# Design review: a minibinder against a SnoaL-like domain-containing protein

The target was a SnoaL-like domain-containing protein: MDDIIASLLTRNLLEVFGERDPARRRRAIADLFAGDVVFADPHGRATGHAALDRQVEALLARAPGWSFRVAGPVQAVQEAGRLAWGFGPPGEAPRVTGLDVILVREGKIAALYTFLDPATDPAAGADARRIGQASPRPPSPRQERARGSIA

The starting design was a 73-residue minibinder: MPFREENLVKTKVTRDPEGRLVFYKFYRVENVDGRPYYLVQTFPANPDDPDKPSPDNTLERISEAEFRRRVAQ

Here is the predicted structure of the unmutated complex.
């Protein structure tokens, strides 16, 4: 179990989230993920291979040239595992760091929860928000206040 | 793990701007479709013995062009 979990966590990072070729990425998704996988991060949730692929593609488009890197050992307990990672331009300190947690079912990832580490400065915070964004955000409540100027 | 010792192509040791040793292992690995991808594993100096690699490390995928350039140096 631990070897399977380590392989799934590492390959997800390198062969799915780290793969910019859509055909190669989709093949890796089919190999590593259950068909009904739930992927969740701070911005939202995706279910199934196609939705996962769209989330990865959108993420990579927001960070051209950036790479993922493994940052620490895998830890596993029963069907669950975790792996810390970094993300940013190659050859530099990572701009965003975080943690993937998976649940494994029948040798495949059935659930993937991605946590972002707290930002250490405003630039890191901006990077983390950009990376976590999956789609345009809805209008903020402040927009309602702006229309409250009644003459 | 997606790589084994037999995937190792090259090791290198350099110094960072602070003069500390940095150790690298370069791997060529085949994925599910039989096409290769390339990894660099980076080990900072061991804080208890600066002439040796730390057990801590990072593992990063790099392009084939970058791999060829770094291995050839």

The site on the target combined a helical surface, including Thr10, Leu14, Glu15, Arg24 and Arg27, with the loop residue Glu19 and a strand running from Phe68 to Ala71 into a loop at Gly72 and Pro73. All structures and binding outcomes here were computed, not measured. The starting design, the first parent sequence, could not be placed reliably on the target.

## Y37L and E60H

The predicted effect of Y37L with E60H was weaker binding. The edits lay in the binder's third and fourth strands. Neither parent nor variant had a dependable pose, so contacts could not explain the decline, and neither edit was kept.

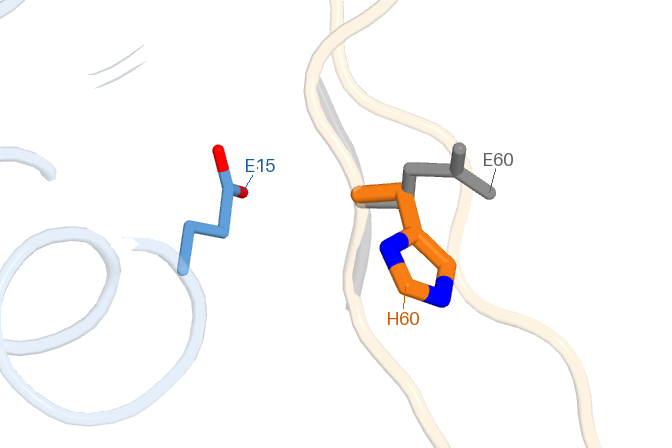
E60H near target Glu15, with the old binder laid onto the new pose, the old side chain in gray, the new in orange and target residues in blue. The close-ups each come from a single predicted structure, whose polar contacts are dashed; the discussion ignores those that don't recur across predictions.

## E60K

E60K underperformed the parent sequence in the prediction. It reversed a charge on the binder's fourth strand, but the placement remained uncertain and offered no structural explanation. Glu60 stayed.

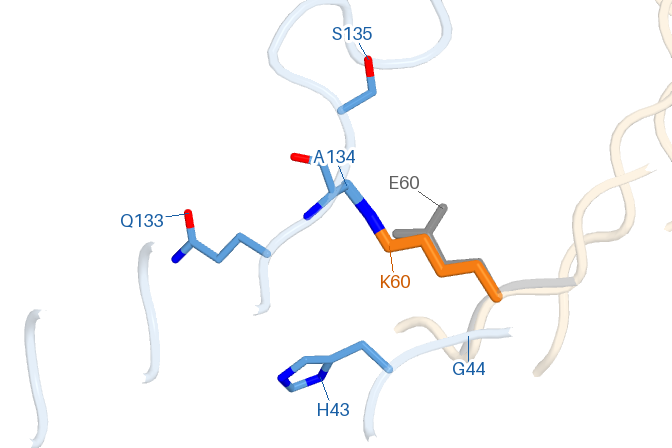
E60K with target His43, Gly44 and Gln133 to Ser135, the old binder laid onto the new pose.

## M1I and E60R

The variant carrying M1I and E60R showed a loss in computed affinity. It put a branched residue at the binder's N-terminus and another positive side chain at position 60, again without a trustworthy pose to interpret. Both edits were dropped.

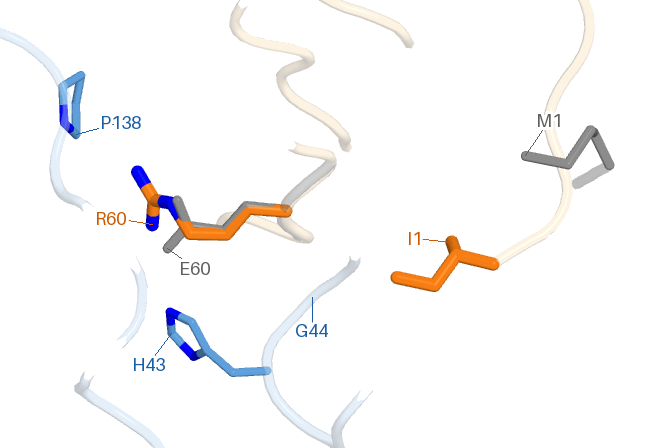
E60R and M1I with target His43, Gly44 and Pro138, the old binder laid onto the new pose.

## N31D

The predicted affinity conferred by N31D far exceeded that of the parent sequence. The binder now had a defined pose, in which its new Asp31, on the second strand, formed a salt bridge with target Arg24. Aspartate is nearly the same size as asparagine, so the added negative charge probably helped settle the binder against this basic patch. The variant became the parent sequence.

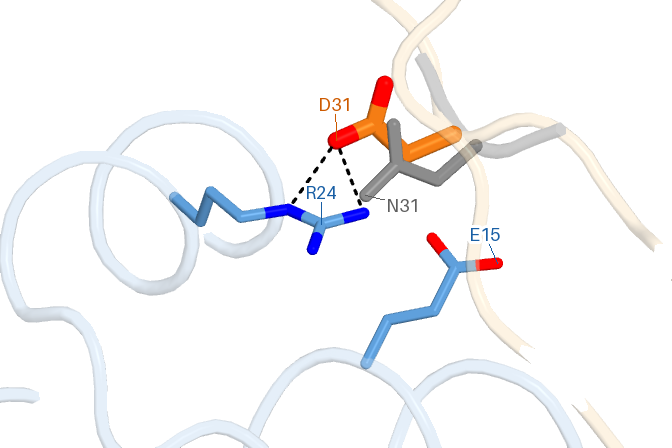
N31D with target Glu15 and Arg24.

## R35E

R35E was expected to weaken binding. Binder Arg35, on the third strand, had packed against target Arg24 despite their like charges, and hydrogen-bonded to it through the backbone. Glu35 kept the backbone bond but lost the packing and made no salt bridge. The long arginine side chain may have been worth more than its repulsion cost, and it was retained.

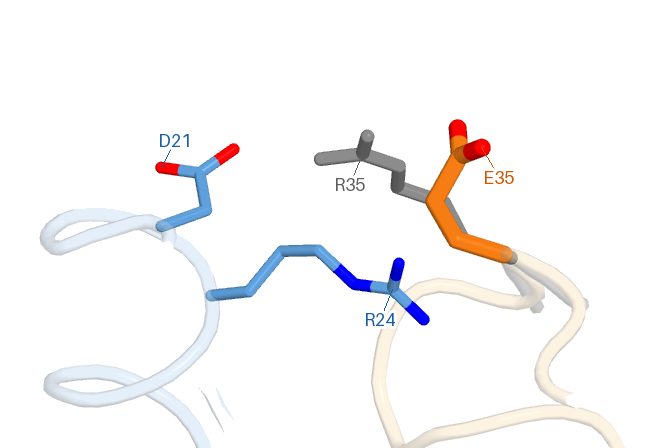
R35E with target Asp21 and Arg24.

## P2R

In the model, P2R fell short of the parent sequence. Pro2, in the binder's N-terminal loop, had rested against target Thr10 and Arg11, whereas Arg2 found no lasting partner. Binder Met1 and Phe3 moved onto target Thr10 without making up the difference. A compact, rigid ring plausibly suited this helix better than a flexible cation near Arg11. Pro2 stayed.

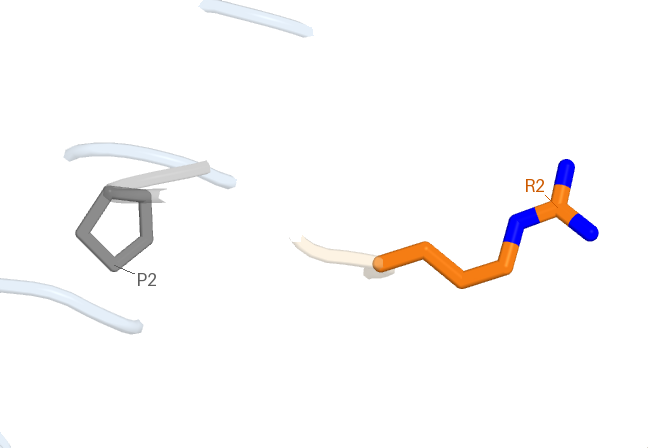
P2R, the old binder laid onto the new pose, with no target residue near enough to draw.

## F3G and N57F

F3G with N57F brought a gain in predicted affinity. Binder Asn57, in a loop, had only grazed target Val70 and Gly72. Phe57 packed against Gly72 and Pro73 and made a backbone-to-backbone hydrogen bond with Gly72. Glycine leaves the main chain exposed, and with a neighboring proline it can offer a good seat for an aromatic ring.

Binder position 3 had no stable contact before or after, but nearby Met1 gained packing against target Ala6 and Ser7, and Pro2 against target Leu14. Hydrogen bonds were lost from the backbones of binder Arg35 and Pro36 to target Arg24, and from binder Glu60 to target Ser67. The gain could not be divided between the edits, and both were carried forward.

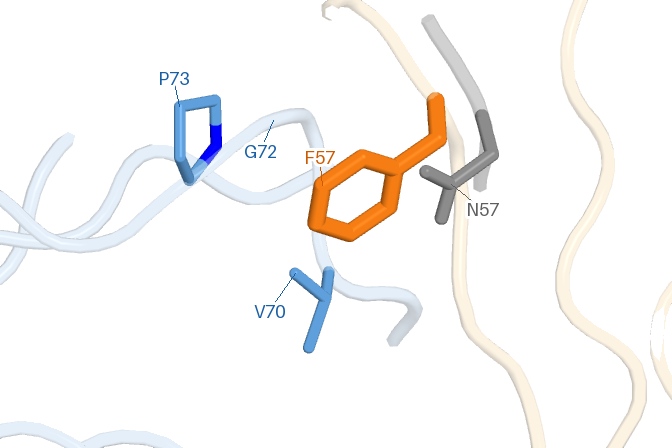
N57F with target Val70, Gly72 and Pro73.

## F57T

The modelled affinity of F57T trailed that of the parent sequence. Threonine merely brushed target Val70, Ala71 and Gly72, giving up the ring's packing and the backbone bond to Gly72. Binder Arg35 and Pro36 regained their bonds to target Arg24, and binder Leu59 replaced Arg61 against target Leu14. Because Gly3 was still present, the result suggested that Phe57 mattered in itself, and it was kept.

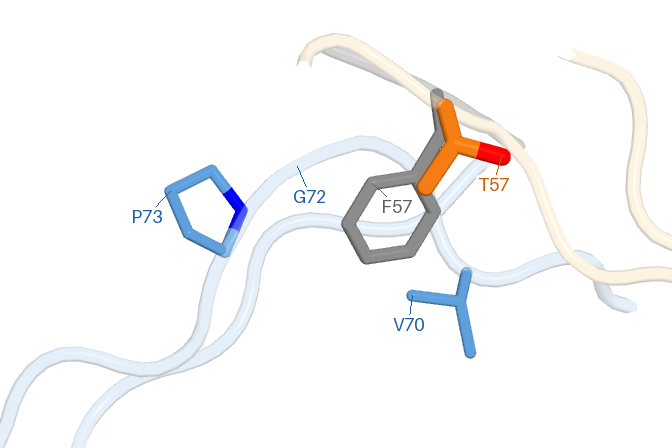
F57T with target Val70, Gly72 and Pro73.

## R61Q

The predicted effect of R61Q was much weaker binding. Arg61, on the binder's fourth strand, had packed against target Leu14, hydrogen-bonded to its backbone and formed a salt bridge with target Glu19, although it sat near the like-charged target Arg24. Gln61 held none of these contacts, and binder Pro2 also came off Leu14. Glutamine apparently lacked the necessary reach and charge, so the edit was discarded.

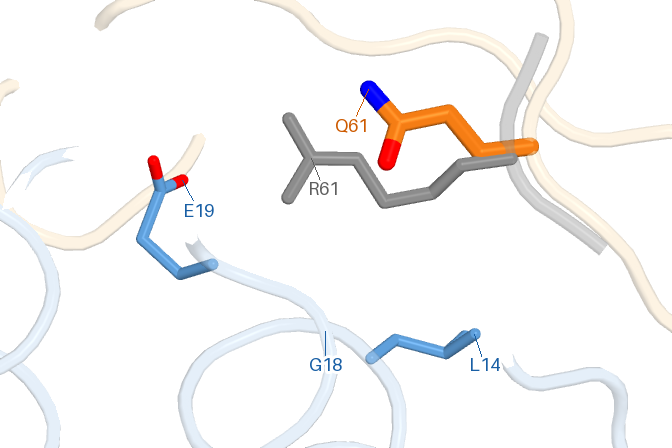
R61Q with target Leu14, Gly18 and Glu19.

## R61A

R61A underperformed the parent sequence by a wide computed margin. A methyl group could not replace arginine's contacts with target Leu14 and Glu19, and binder Pro2 again left Leu14. Any relief from repulsion by target Arg24 seemed small beside those losses. Arg61 remained.

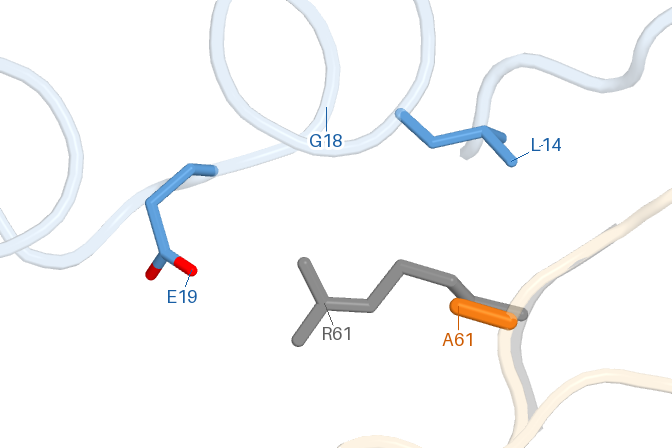
R61A with target Leu14, Gly18 and Glu19.

## M1A and L59K

The variant with M1A and L59K suffered a large loss in predicted affinity, and its position on the target became uncertain. Binder Met1 had lain against target Ala6 and Ser7, while binder Leu59 had packed against target Val70 and paired with its backbone. A lysine charge beside that nonpolar residue may have disrupted the strand pairing, but the shortening of Met1 could also have contributed. Neither edit was kept.

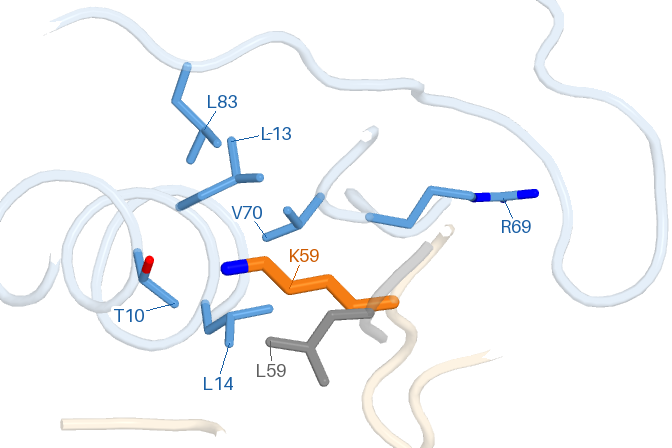
L59K with target Thr10, Leu13, Leu14, Arg69, Val70 and Leu83, the variant laid onto the earlier design's pose.

## F57T and T58L

The affinity computed for F57T with T58L was below that of the parent sequence. This time Thr57 kept the backbone bond to target Gly72, though not the ring's packing. Binder Thr58 had scarcely reached target Val70, whereas Leu58 packed against Arg69 and Ala71. Binder Glu60 gained a salt bridge with target Arg69, while binder Arg61 lost its packing against target Leu14. The new contacts apparently did not repay the losses, and the parent sequence stood.

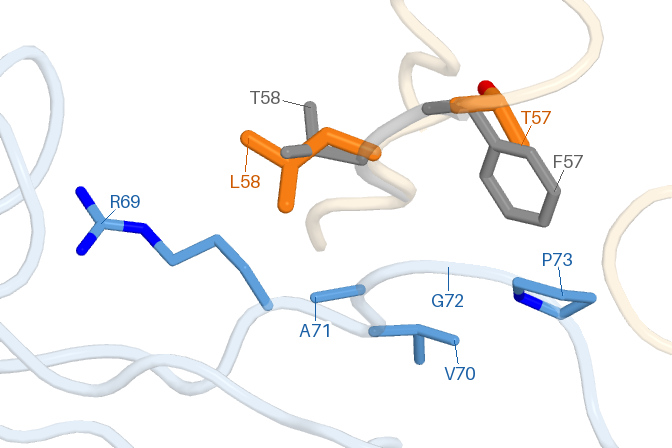
F57T and T58L with target Arg69 through Pro73.

## L59M

L59M was predicted to leave binding about the same. Like leucine, methionine packed against target Val70 and preserved the backbone pairing, which suggested that this position could accept another nonpolar side chain of similar size. Binder Arg61 no longer sat close to target Arg24, with no evident benefit. Leu59 was retained.

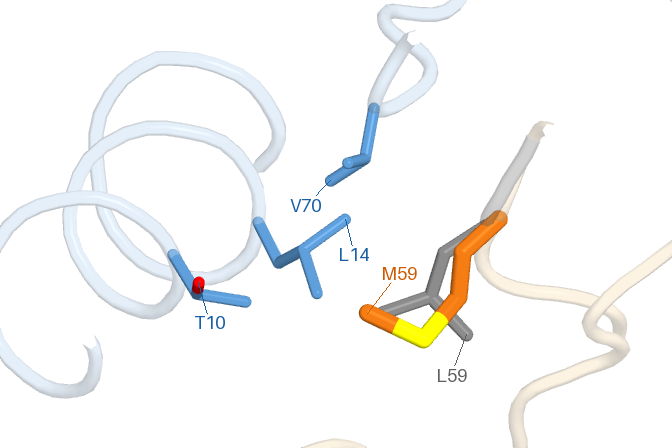
L59M with target Thr10, Leu14 and Val70.

## Y37Q

Y37Q fell far behind the parent sequence in the prediction. On the binder's third strand, glutamine still hydrogen-bonded to and packed against target Glu15, as tyrosine had, so the direct contacts did not explain the result. Elsewhere, binder Pro2 and Arg61 lost their packing against target Leu14, as did binder Arg35 against target Arg24. The aromatic ring may have braced the surrounding interface. Tyr37 stayed.

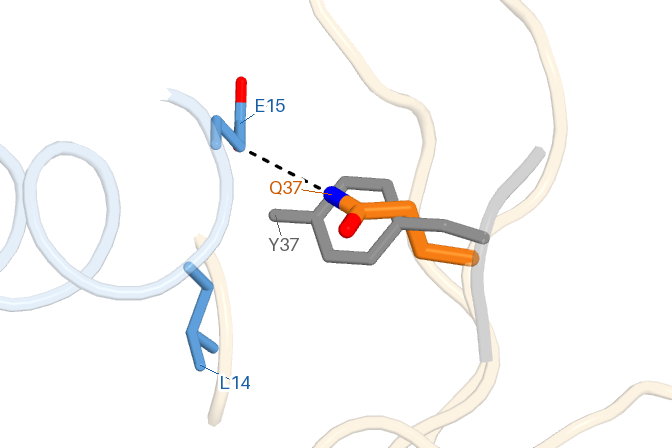
Y37Q with target Leu14 and Glu15.

## M1H and R61Q

M1H with R61Q gave a large loss in modelled affinity. His1 kept methionine's packing against target Ala6 and Ser7 and added a backbone hydrogen bond to Ser7. Gln61 only skimmed target Leu14, without arginine's hydrogen bond or its salt bridge to Glu19, and binder Pro2 lost Leu14 too. R61Q alone had fared similarly and was the probable cause. Both edits were dropped.

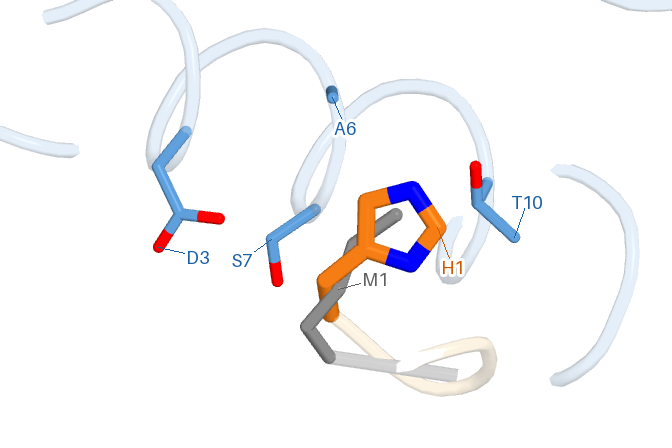
M1H with target Asp3, Ala6, Ser7 and Thr10.

## F57I

The predicted affinity conferred by F57I lagged far behind that of the parent sequence. Isoleucine made only glancing contact with target Val70, Ala71 and Gly72, losing the ring's packing and the backbone bond. Binder Arg61 stopped packing against target Leu14, although the earlier hydrogen bonds to target Arg24 and Ser67 returned. Hydrophobicity alone seemed insufficient here, with a flat ring fitting better than a beta-branched side chain. Phe57 was kept.

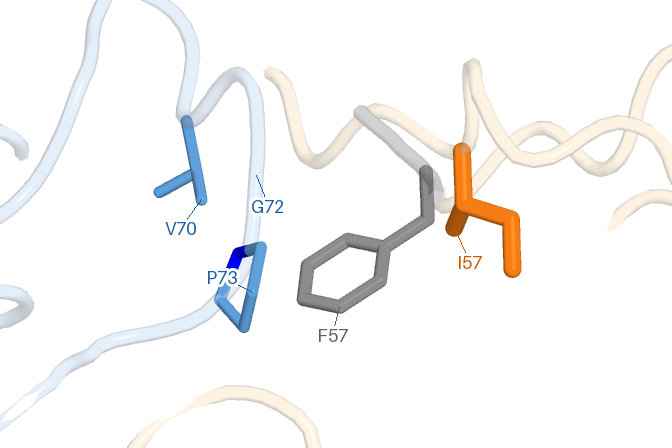
F57I with target Val70, Gly72 and Pro73.

## The final design

The best design carried F3G, N31D and N57F: MPGREENLVKTKVTRDPEGRLVFYKFYRVEDVDGRPYYLVQTFPANPDDPDKPSPDFTLERISEAEFRRRVAQ

It had a confidently modelled interface and was predicted to bind far better than the starting design.

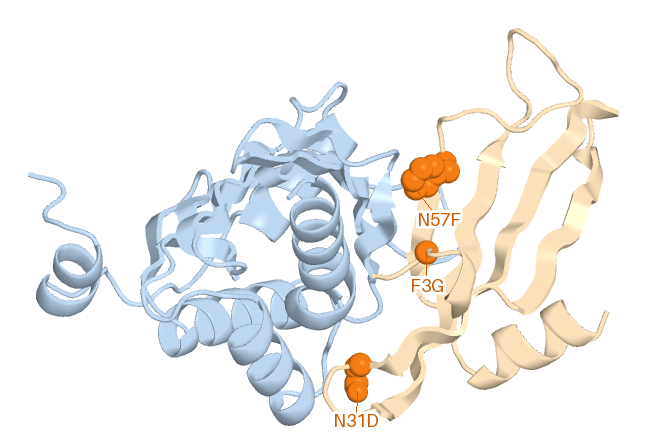
The whole final complex, with the target in pale blue, the binder in pale orange and side chains that differ from the start as orange spheres.

## What this target wanted from a binder

The predictions favored a binder that engaged the target's helical surface and strand together. On the helical side, they favored arginine at binder position 61, reaching target Leu14 and Glu19, and tyrosine at 37, against target Glu15. Proline at binder position 2 covered target Thr10, Arg11 and Leu14. Along the strand, they favored an aromatic ring at binder position 57 over target Gly72 and Pro73, and leucine or methionine at 59 against target Val70, with backbone hydrogen bonds at both positions.

Aspartate at binder position 31 was also favored, although its salt bridge to target Arg24 was not among the final contacts. In the final model, binder Asp33 paired with target Arg27, binder Arg4 paired with target Asp3, and binder Val32 and Leu39 added packing, but none of those four was varied.

The predictions disfavored shorter neutral residues at binder position 61, glutamine at 37, beta-branched residues at 57 and arginine at 2. Lysine at 59 was suspect, though tested only alongside another edit, and replacing Glu60 never helped the starting design. Charge matching alone was a poor guide: binder Arg35 and Arg61 both sat near target Arg24, yet every replacement tried for either lowered the predicted affinity.